Tuning a Helical Minibinder Against a Bacterial VOC Domain Protein

This site on a bacterial VOC domain-containing protein posed a problem of mixed chemistry. Aspartates and a threonine on a helix lay beside the hydrophobic side chains of a strand, with lysines nearby. A binder had to cover the greasy surface while accommodating those polar groups.

Target sequence: MYTSVNHTSFTVSDVDRSVTFYTDALGMKLLNISERDSEFSEQVTGIPGAHLKIAYVEAANYRIELIQYLAPAAEKIDTRTCNVGSAHVAFNVDDLQGMYEEMSGKGVKFISEPCTIPAGPNKGGKVVYLEDPDSNTLEFIQPAPH

Starting binder, 69 residues: SLEEDLEFYKRAAKNNLEAAEEYLEEAKEAKEKGEDPEQYKIVAKYLLKRYKKFQEKIKELEKEIEKEQ

This is the structural model for those sequences.
Amino acid sequence: MYTSVNHTSFTVSDVDRSVTFYTDALGMKLLNISERDSEFSEQVTGIPGAHLKIAYVEAANYRIELIQYLAPAAEKIDTRTCNVGSAHVAFNVDDLQGMYEEMSGKGVKFISEPCTIPAGPNKGGKVVYLEDPDSNTLEFIQPAPH
Amino acid sequence: SLEEDLEFYKRAAKNNLEAAEEYLEEAKEAKEKGEDPEQYKIVAKYLLKRYKKFQEKIKELEKEIEKEQ
């Protein structure tokens, strides 16, 4: 039986750079940073020679795992949301316009200005996509006011 | 811009130092409760290393801004 979600993971090219982005630009909390030896990492991932550096960051009681493969050499893929296999994490936020303005001033790459959602379960709310330094996508949604 | 980068690193340096101090306080509290403080110390040490790197970056940016003035 499923009991809860533990985390979502993004593979990143430089975990220290990603920690800067997620904590210092996005305001998340650094929970942990560690390195995994290659025997355990290879067994779990199925990737020969896997050697991992891993950080956990948290916002709104949700954990994002940031994984850097120190080995093997990693290849950057096209993570745009139109590509099959891409994924992103969406957070509900209370002041999307304020966050957009503050984070844009910090150099965060937003795909657009906040947009009003025209239909569906989030109708009347606002939404924006943004990218981390490795072009992994995050989404912020401000739910419609009641 | 160089000024926007400087403000980012100043804020980042302050935030990393404050977070490190919070983790050191958590390590003290864990020790007082008879719990293992080590993971809190590891995170704090990492944040202090980042703080030092950001301080160096701030000095570099300040010199670059002076050159443009």
């Amino acid at each position: 039986m499923y009991t809860s979600v533990n985390h979502t993971s993004f593979t990143v090219s430089d975990v220290d750079r990603s920690v800067t982005f997620y904590t210092d630009a996005l305001g998340m909390k650094l929970l942990n940073i560690s390195e995994r030896d290659s025997e355990f990492s290879e067994q779990v991932t199925g990737i020969p020679g896997a050697h991992l550096k891993i950080a956990y960051v948290e916002a709104a009681n949700y954990r994002i795992e940031l994984i850097q493969y120190l080995a093997p050499a990693a290849e950057k893929i096209d993570t745009r949301t139109c590509n099959v296999g891409s994924a992103h994490v969406a957070f509900n936020v209370d002041d999307l316009q304020g966050m957009y303005e503050e984070m844009s001033g910090k150099g965060v790459k937003f795909i657009s200005e906040p947009c009003t959602i025209p239909a569906g379960p989030n109708k009347g709310g606002k939404v924006v996509y943004l990218e981390d330094p490795d072009s992994n996508t995050l989404e912020f949604i401000q739910p419609a006011p009641h | 811009s160089l000024e926007e980068d400087l403000e980012f690193y100043k804020r980042a340096a302050k935030n990393n130092l404050e977070a490190a101090e919070e983790y050191l306080e958590e390590a003290k509290e864990a020790k007082e409760k008879g719990e293992d403080p080590e993971q809190y110390k590891i995170v704090a040490k990492y944040l202090l290393k980042r703080y030092k790197k950001f301080q160096e970056k701030i000095k570099e940016l300040e010199k670059e801004i002076e050159k443009e003035q």

In the starting design, the binder's first helix met target D24 through F8, A12 and N16, while its Y23 reached target K29 and L30. On the second helix, V43, Y46 and L47 gathered around target L30, and R50 spanned target D16, V19, T20 and D24. All structures and binding effects here were computed, not measured. Each mutant was made from the current lead, initially the starting design, and compared with it.

1. I'd call L47Y/F54H about neutral for predicted binding, and it was not kept. Binder Y47 rested against target L30 as the leucine had, while H54 lost the phenylalanine's faint touch on target T20 and D24. The pose shifted: binder E26 gained a salt bridge to target K29, but binder F8 left target D24 and K106. Gains and losses may have cancelled.

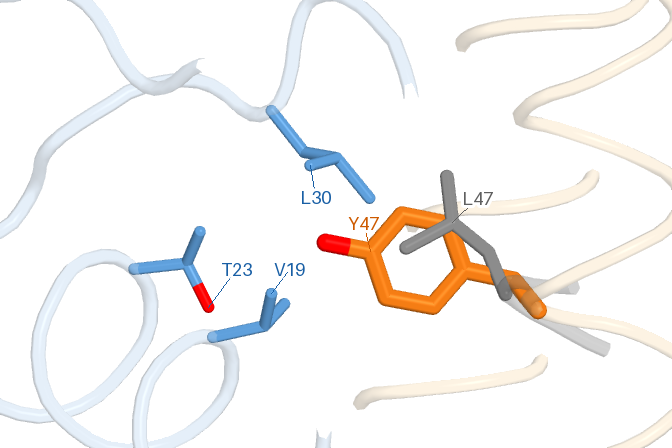
L47Y near target V19, T23 and L30, with the old side chain gray, the new one orange and target residues blue. Throughout, dashed lines are the polar contacts of just the one model drawn; the text counts only contacts that most of the models share.

2. With N16D/E26R/I42V, predicted affinity decreased, and no reliable pose emerged. Binder N16 had hydrogen-bonded to target D24, whereas binder E26 and I42 had little or no contact. An aspartate cannot normally donate that bond and would repel another carboxylate, making N16D the likeliest culprit, though it was not tested alone.

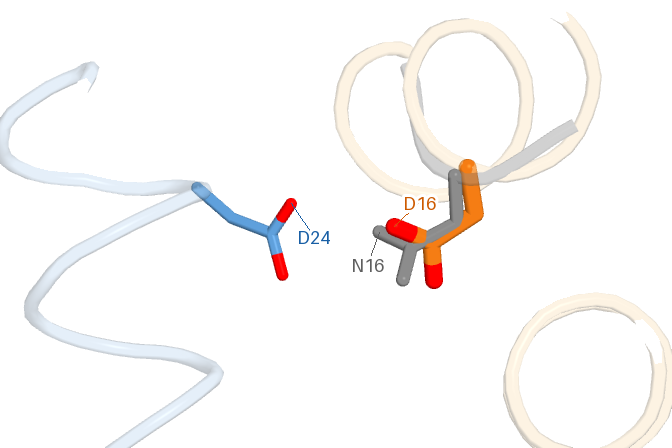
N16D beside target D24, overlaid on the earlier pose.

3. V43S pushed predicted binding downward and left the binder's placement uncertain. Binder V43 had nestled against target L30. Serine is smaller and polar, so this single change suggested that the leucine needed a hydrophobic partner here.

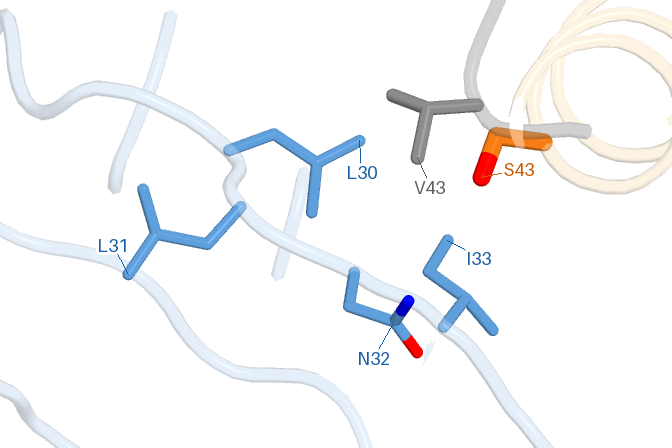
V43S with target L30, L31, N32 and I33.

4. E26K/R50A left the binder weaker in the prediction, without a convincing pose. Binder E26 had no regular partner, but R50 had hydrogen-bonded to target T20 and the D16 backbone, lain against V19 and formed a salt bridge with D24. Alanine could supply neither the reach nor the polar groups, which probably explained the loss.

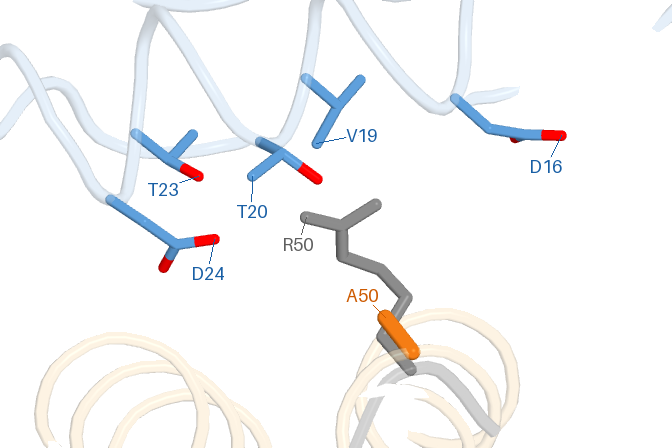
R50A overlaid on the earlier pose, with target D16, V19, T20 and D24.

5. The R11Y/Y46L/F54Y mutant was predicted to bind less tightly than the current lead, and could not be placed reliably. Binder Y46 had hydrogen-bonded to target D16 while covering L30 and I33, and leucine lacks both its hydroxyl and its broad ring. Binder R11 also gave up the charge that had paired with target E102, so the blame could not be assigned to one change.

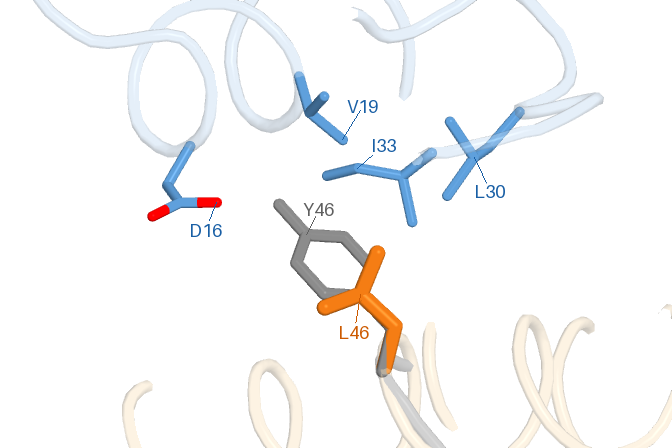
Y46L overlaid on the earlier pose, with target D16, V19, L30 and I33.

6. I'd call Q39D/V43Q/R50Y a loser for predicted binding. No trustworthy pose was found. Binder Q39 had only grazed target N32 and I33, but the other changes put a polar amide beside target L30 and removed the arginine serving target T20 and D24. Either could have been enough.

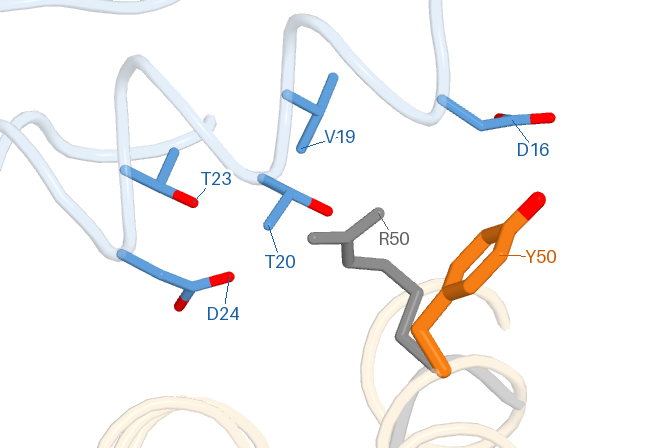
R50Y overlaid on the earlier pose, with target D16, V19, T20 and D24.

7. With R11Y/Y46A, expected affinity fell, and the docking was again uncertain. Alanine at binder position 46 could hardly reach target D16 or cover L30 and I33. This fitted a need for the tyrosine, although both mutants that replaced it also carried R11Y.

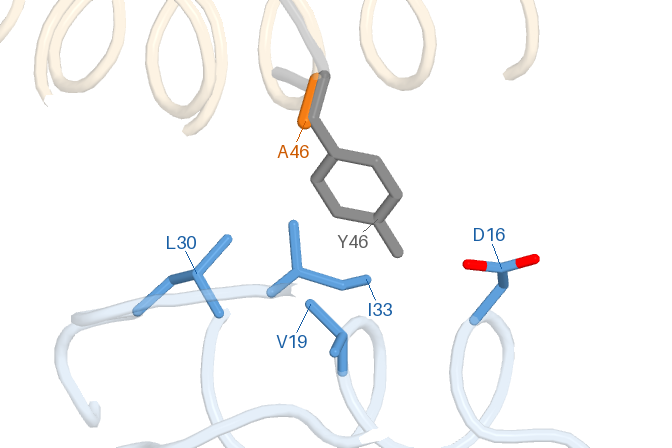
Y46A overlaid on the earlier pose, with target D16, V19, L30 and I33.

8. Y51H moved predicted binding upward, and this mutant became the current lead. Neither tyrosine nor histidine at this position on the binder's second helix touched the target consistently, so the contacts did not explain the gain.

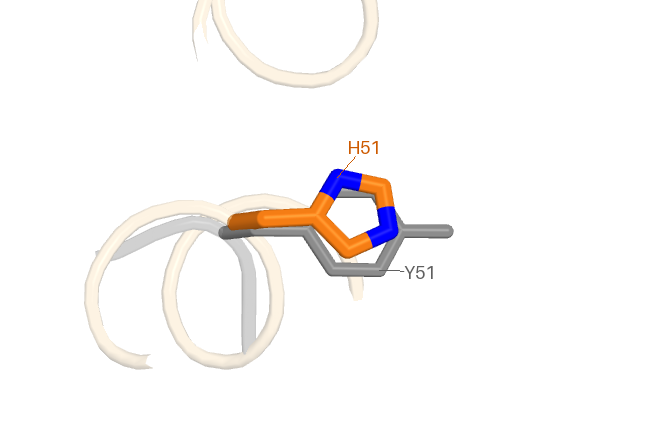
Y51H, with no target residue close enough to draw.

9. A12D/Q39M/R50N left the binder much weaker by prediction, with no dependable pose. Binder A12 had sat against target D24, where an aspartate would bring like charges together. Asparagine at binder position 50 was probably too short to span target D16 through D24. Binder Q39 had been marginal, just brushing target L31 and N32.

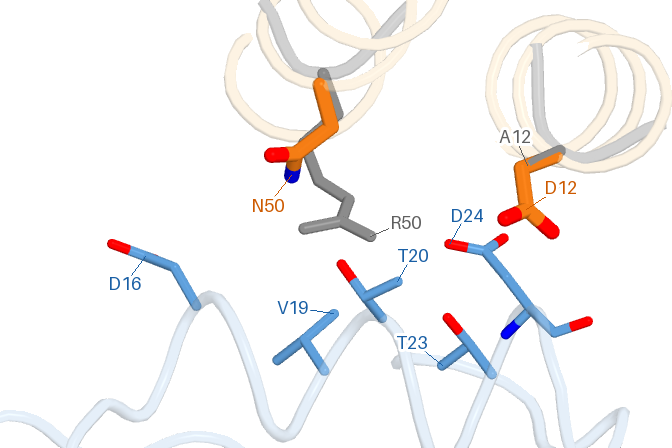
R50N and A12D overlaid on the earlier pose, with target D16, T20 and D24.

10. The E4Q/I42T mutant was predicted to bind more tightly, and both changes were carried forward. Binder Q4 now brushed target G105, at a helix end, where the glutamate had made no lasting contact. A neutral amide may suit the exposed backbone carbonyls there better than an acid. Binder T42 grazed target I33 much as isoleucine had, and neither change was tested separately.

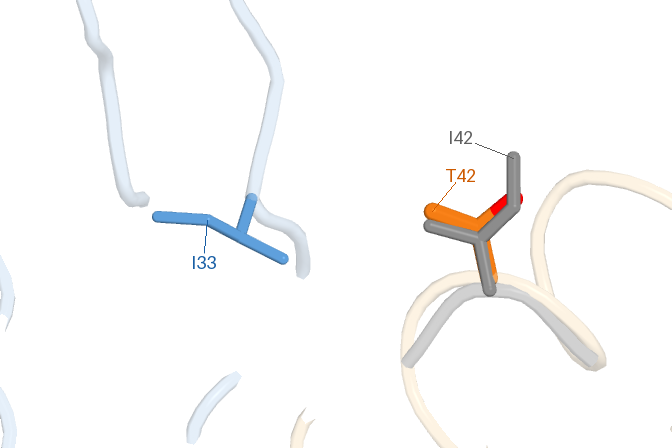
I42T beside target I33.

11. I'd call L47H a loser for modelled binding. The histidine still leaned on target L30, while contact with target V19 passed from binder R50 to Y46. Since tyrosine had also kept the L30 contact, these small rearrangements offered no clear reason for the decline.

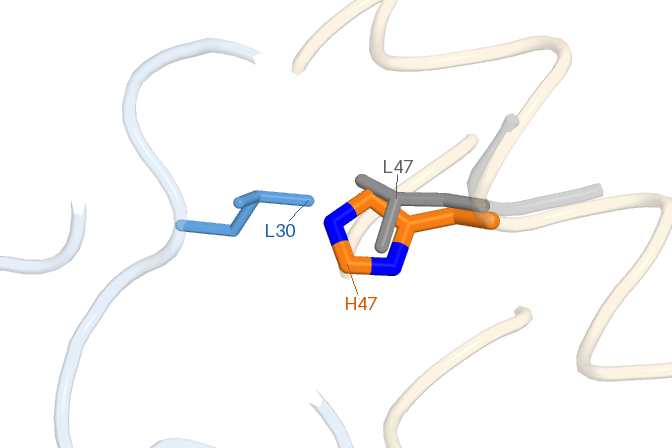
L47H beside target L30.

12. With E62K, predicted affinity stayed about the same, and the current lead stood. Neither side chain, late in the binder's second helix, engaged the target, which probably explained why reversing the charge mattered so little.

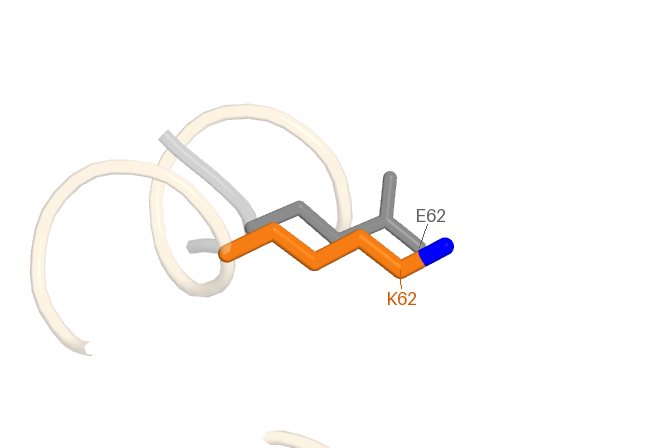
E62K, with no target residue close enough to draw.

13. Y23K/Q39M pushed computed binding downward. Binder Y23 had lain along target K29 and hydrogen-bonded to the L30 backbone, whereas lysine only skimmed target L30 and L31. Binder M39 settled against target N32, and binder E22 gained a salt bridge to target K29, but these did not compensate. The cost could have come from the lost ring, a new positive charge near target K29, or the methionine.

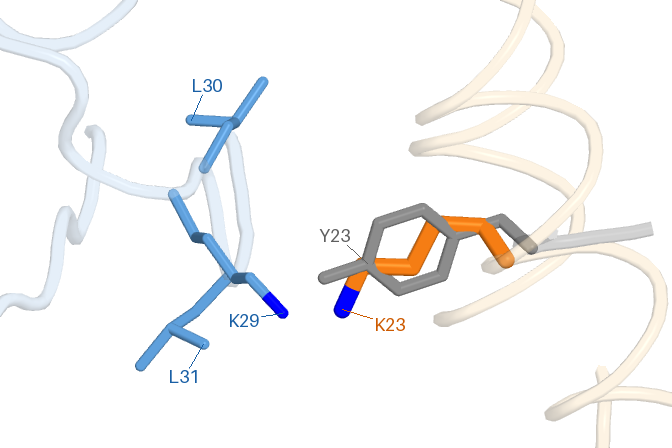
Y23K with target K29, L30 and L31.

14. V43A left the binder far weaker in the prediction, with no credible pose. Alanine is nonpolar but lacks valine's branching methyl groups. Together with V43S, this suggested that binder position 43 needed enough hydrophobic bulk to reach target L30.

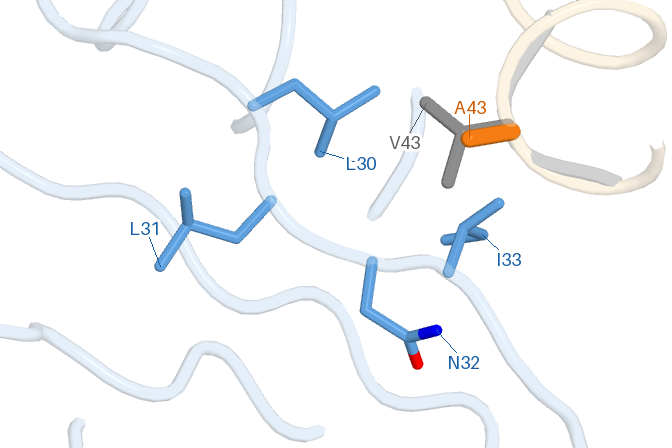
V43A overlaid on the earlier pose, with target L30, L31, N32 and I33.

15. The Q39M/R50Y/F54N mutant was expected to bind far less tightly than the current lead, and its placement was unresolved. Binder Q39 and F54 had made only glancing contacts, so suspicion fell on the loss of R50 and its hydrogen bonds to target T20 and the D16 backbone. Every mutant lacking that arginine had fared worse, though each carried other changes too.

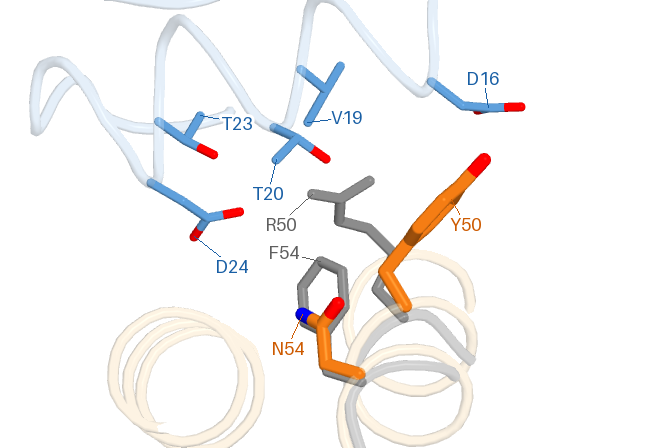
R50Y and F54N overlaid on the earlier pose, with target D16, T20 and D24.

16. I'd call F8R/V43A a heavy loser for predicted binding, again without a reliable pose. Binder F8 had fitted among target T20, D24, A25 and K106, where arginine would trade a hydrophobic ring for a positive charge near the lysine. However, V43A had caused a large drop by itself, so the effect of F8R remained unknown.

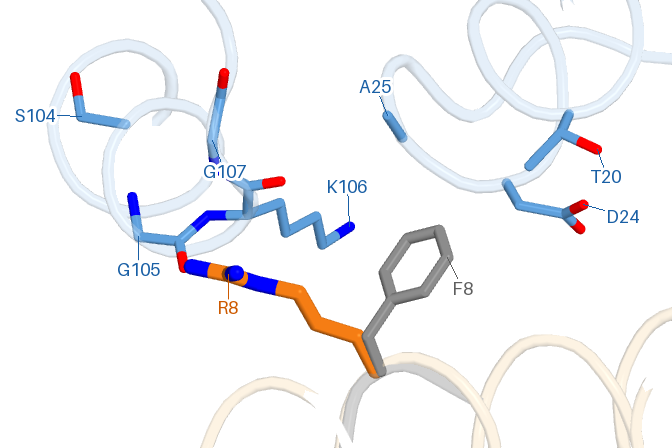
F8R overlaid on the earlier pose, with target T20, D24, A25 and K106.

17. With R11F/K31E/L47H, predicted affinity increased, and the mutant became the current lead. Binder R11 had held its positive charge close to target K106, whereas phenylalanine lay against that lysine. Binder N15 also gained a hydrogen bond to target D24. Binder E31 had no partner, and H47 stayed on target L30. Because L47H alone had been unfavorable, relief of repulsion by R11F was a plausible explanation, though not an isolated one. The earlier aromatic change, R11Y, had always come with the loss of binder Y46.

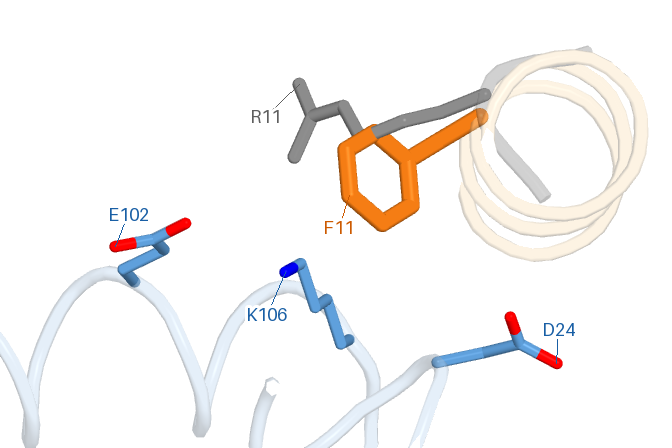
R11F with target D24, E102 and K106.

18. A13T/K33A/K49S raised predicted binding, and all three changes were kept. None of these binder positions contacted the target steadily, before or after, so any effect was presumably indirect. Binder Q4 gained hydrogen bonds to the backbone of target S104 and G105, and binder F11 reached target D24. Binder R50 lost its salt bridge to target D24 and its nonpolar contact with T20, suggesting that neither was indispensable.

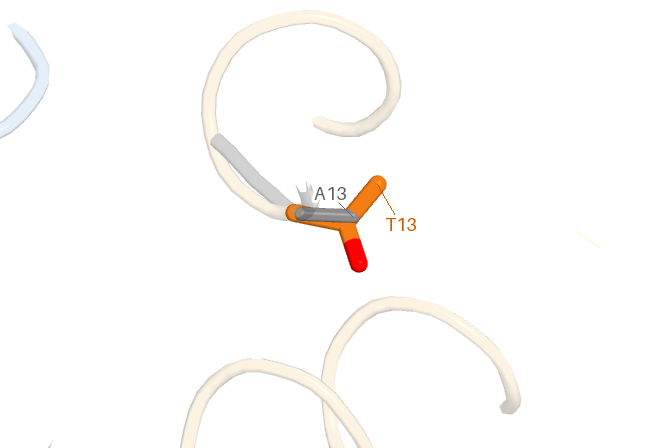
A13T, with no target residue close enough to draw.

19. Y23N/H51K/F54H left the binder about equally good by prediction, and was not adopted. Binder N23 lost the tyrosine's contacts with target K29 and L30, and binder R50 lost its bond to the target D16 backbone. A new salt bridge from binder E26 to target K29 may have compensated. Binder H54 rested on target T20 as phenylalanine had, and position 51 remained out of contact.

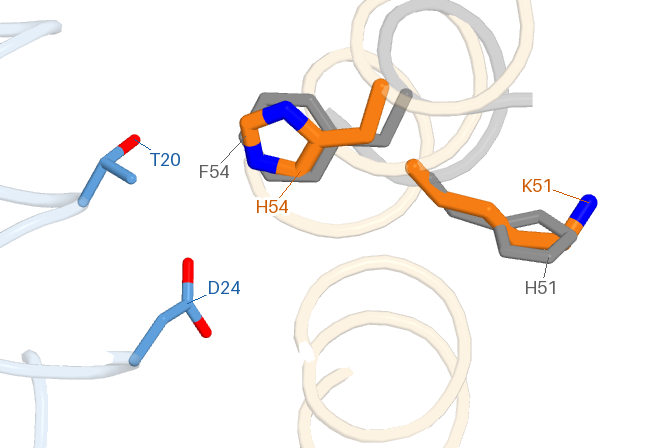
F54H and H51K with target T20 and D24.

The best design was therefore mutant 18, which carried E4Q/R11F/A13T/K31E/K33A/I42T/L47H/K49S/Y51H. It had a confidently modelled interface and was predicted to bind far better than the starting design.

Final sequence: SLEQDLEFYKFATKNNLEAAEEYLEEAKEAEEAGEDPEQYKTVAKYHLSRHKKFQEKIKELEKEIEKEQ

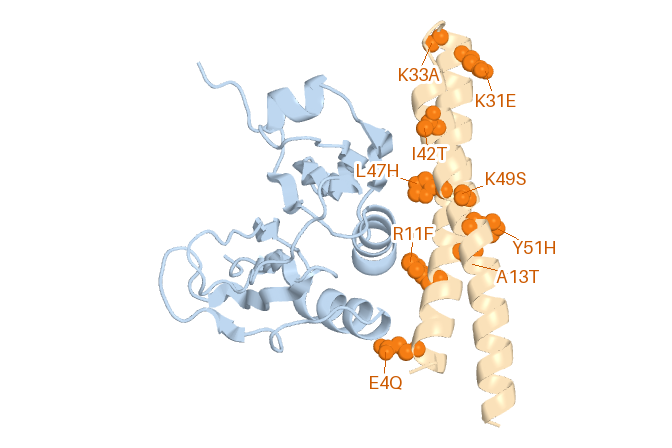
The final complex, with the target pale blue, the binder pale orange and side chains that differ from the start as orange spheres.

Against this target, the predictions favored hydrophobic cover for the strand and hydrogen-bond donors for the helix. The clearest requirement was a side chain with valine's nonpolar bulk at binder position 43, against target L30. Binder Y46 supplied a ring for target V19, L30 and I33 and a hydroxyl for D16, while binder R50 reached target T20 and the D16 backbone. Both appeared worth preserving, although neither was replaced alone.

Around target D24 and K106, the favored design used aromatic rings at binder positions 8 and 11, a small alanine at 12, and neutral amides at 15 and 16. Binder Q4 bonded to the target backbone at S104 and G105. Binder positions 23, 47 and 54 seemed more adaptable, depending on the accompanying changes. The predictions argued against shrinking binder V43 and, less directly, against removing Y46 or R50, placing acids opposite target D24, or holding a positive charge beside target K106.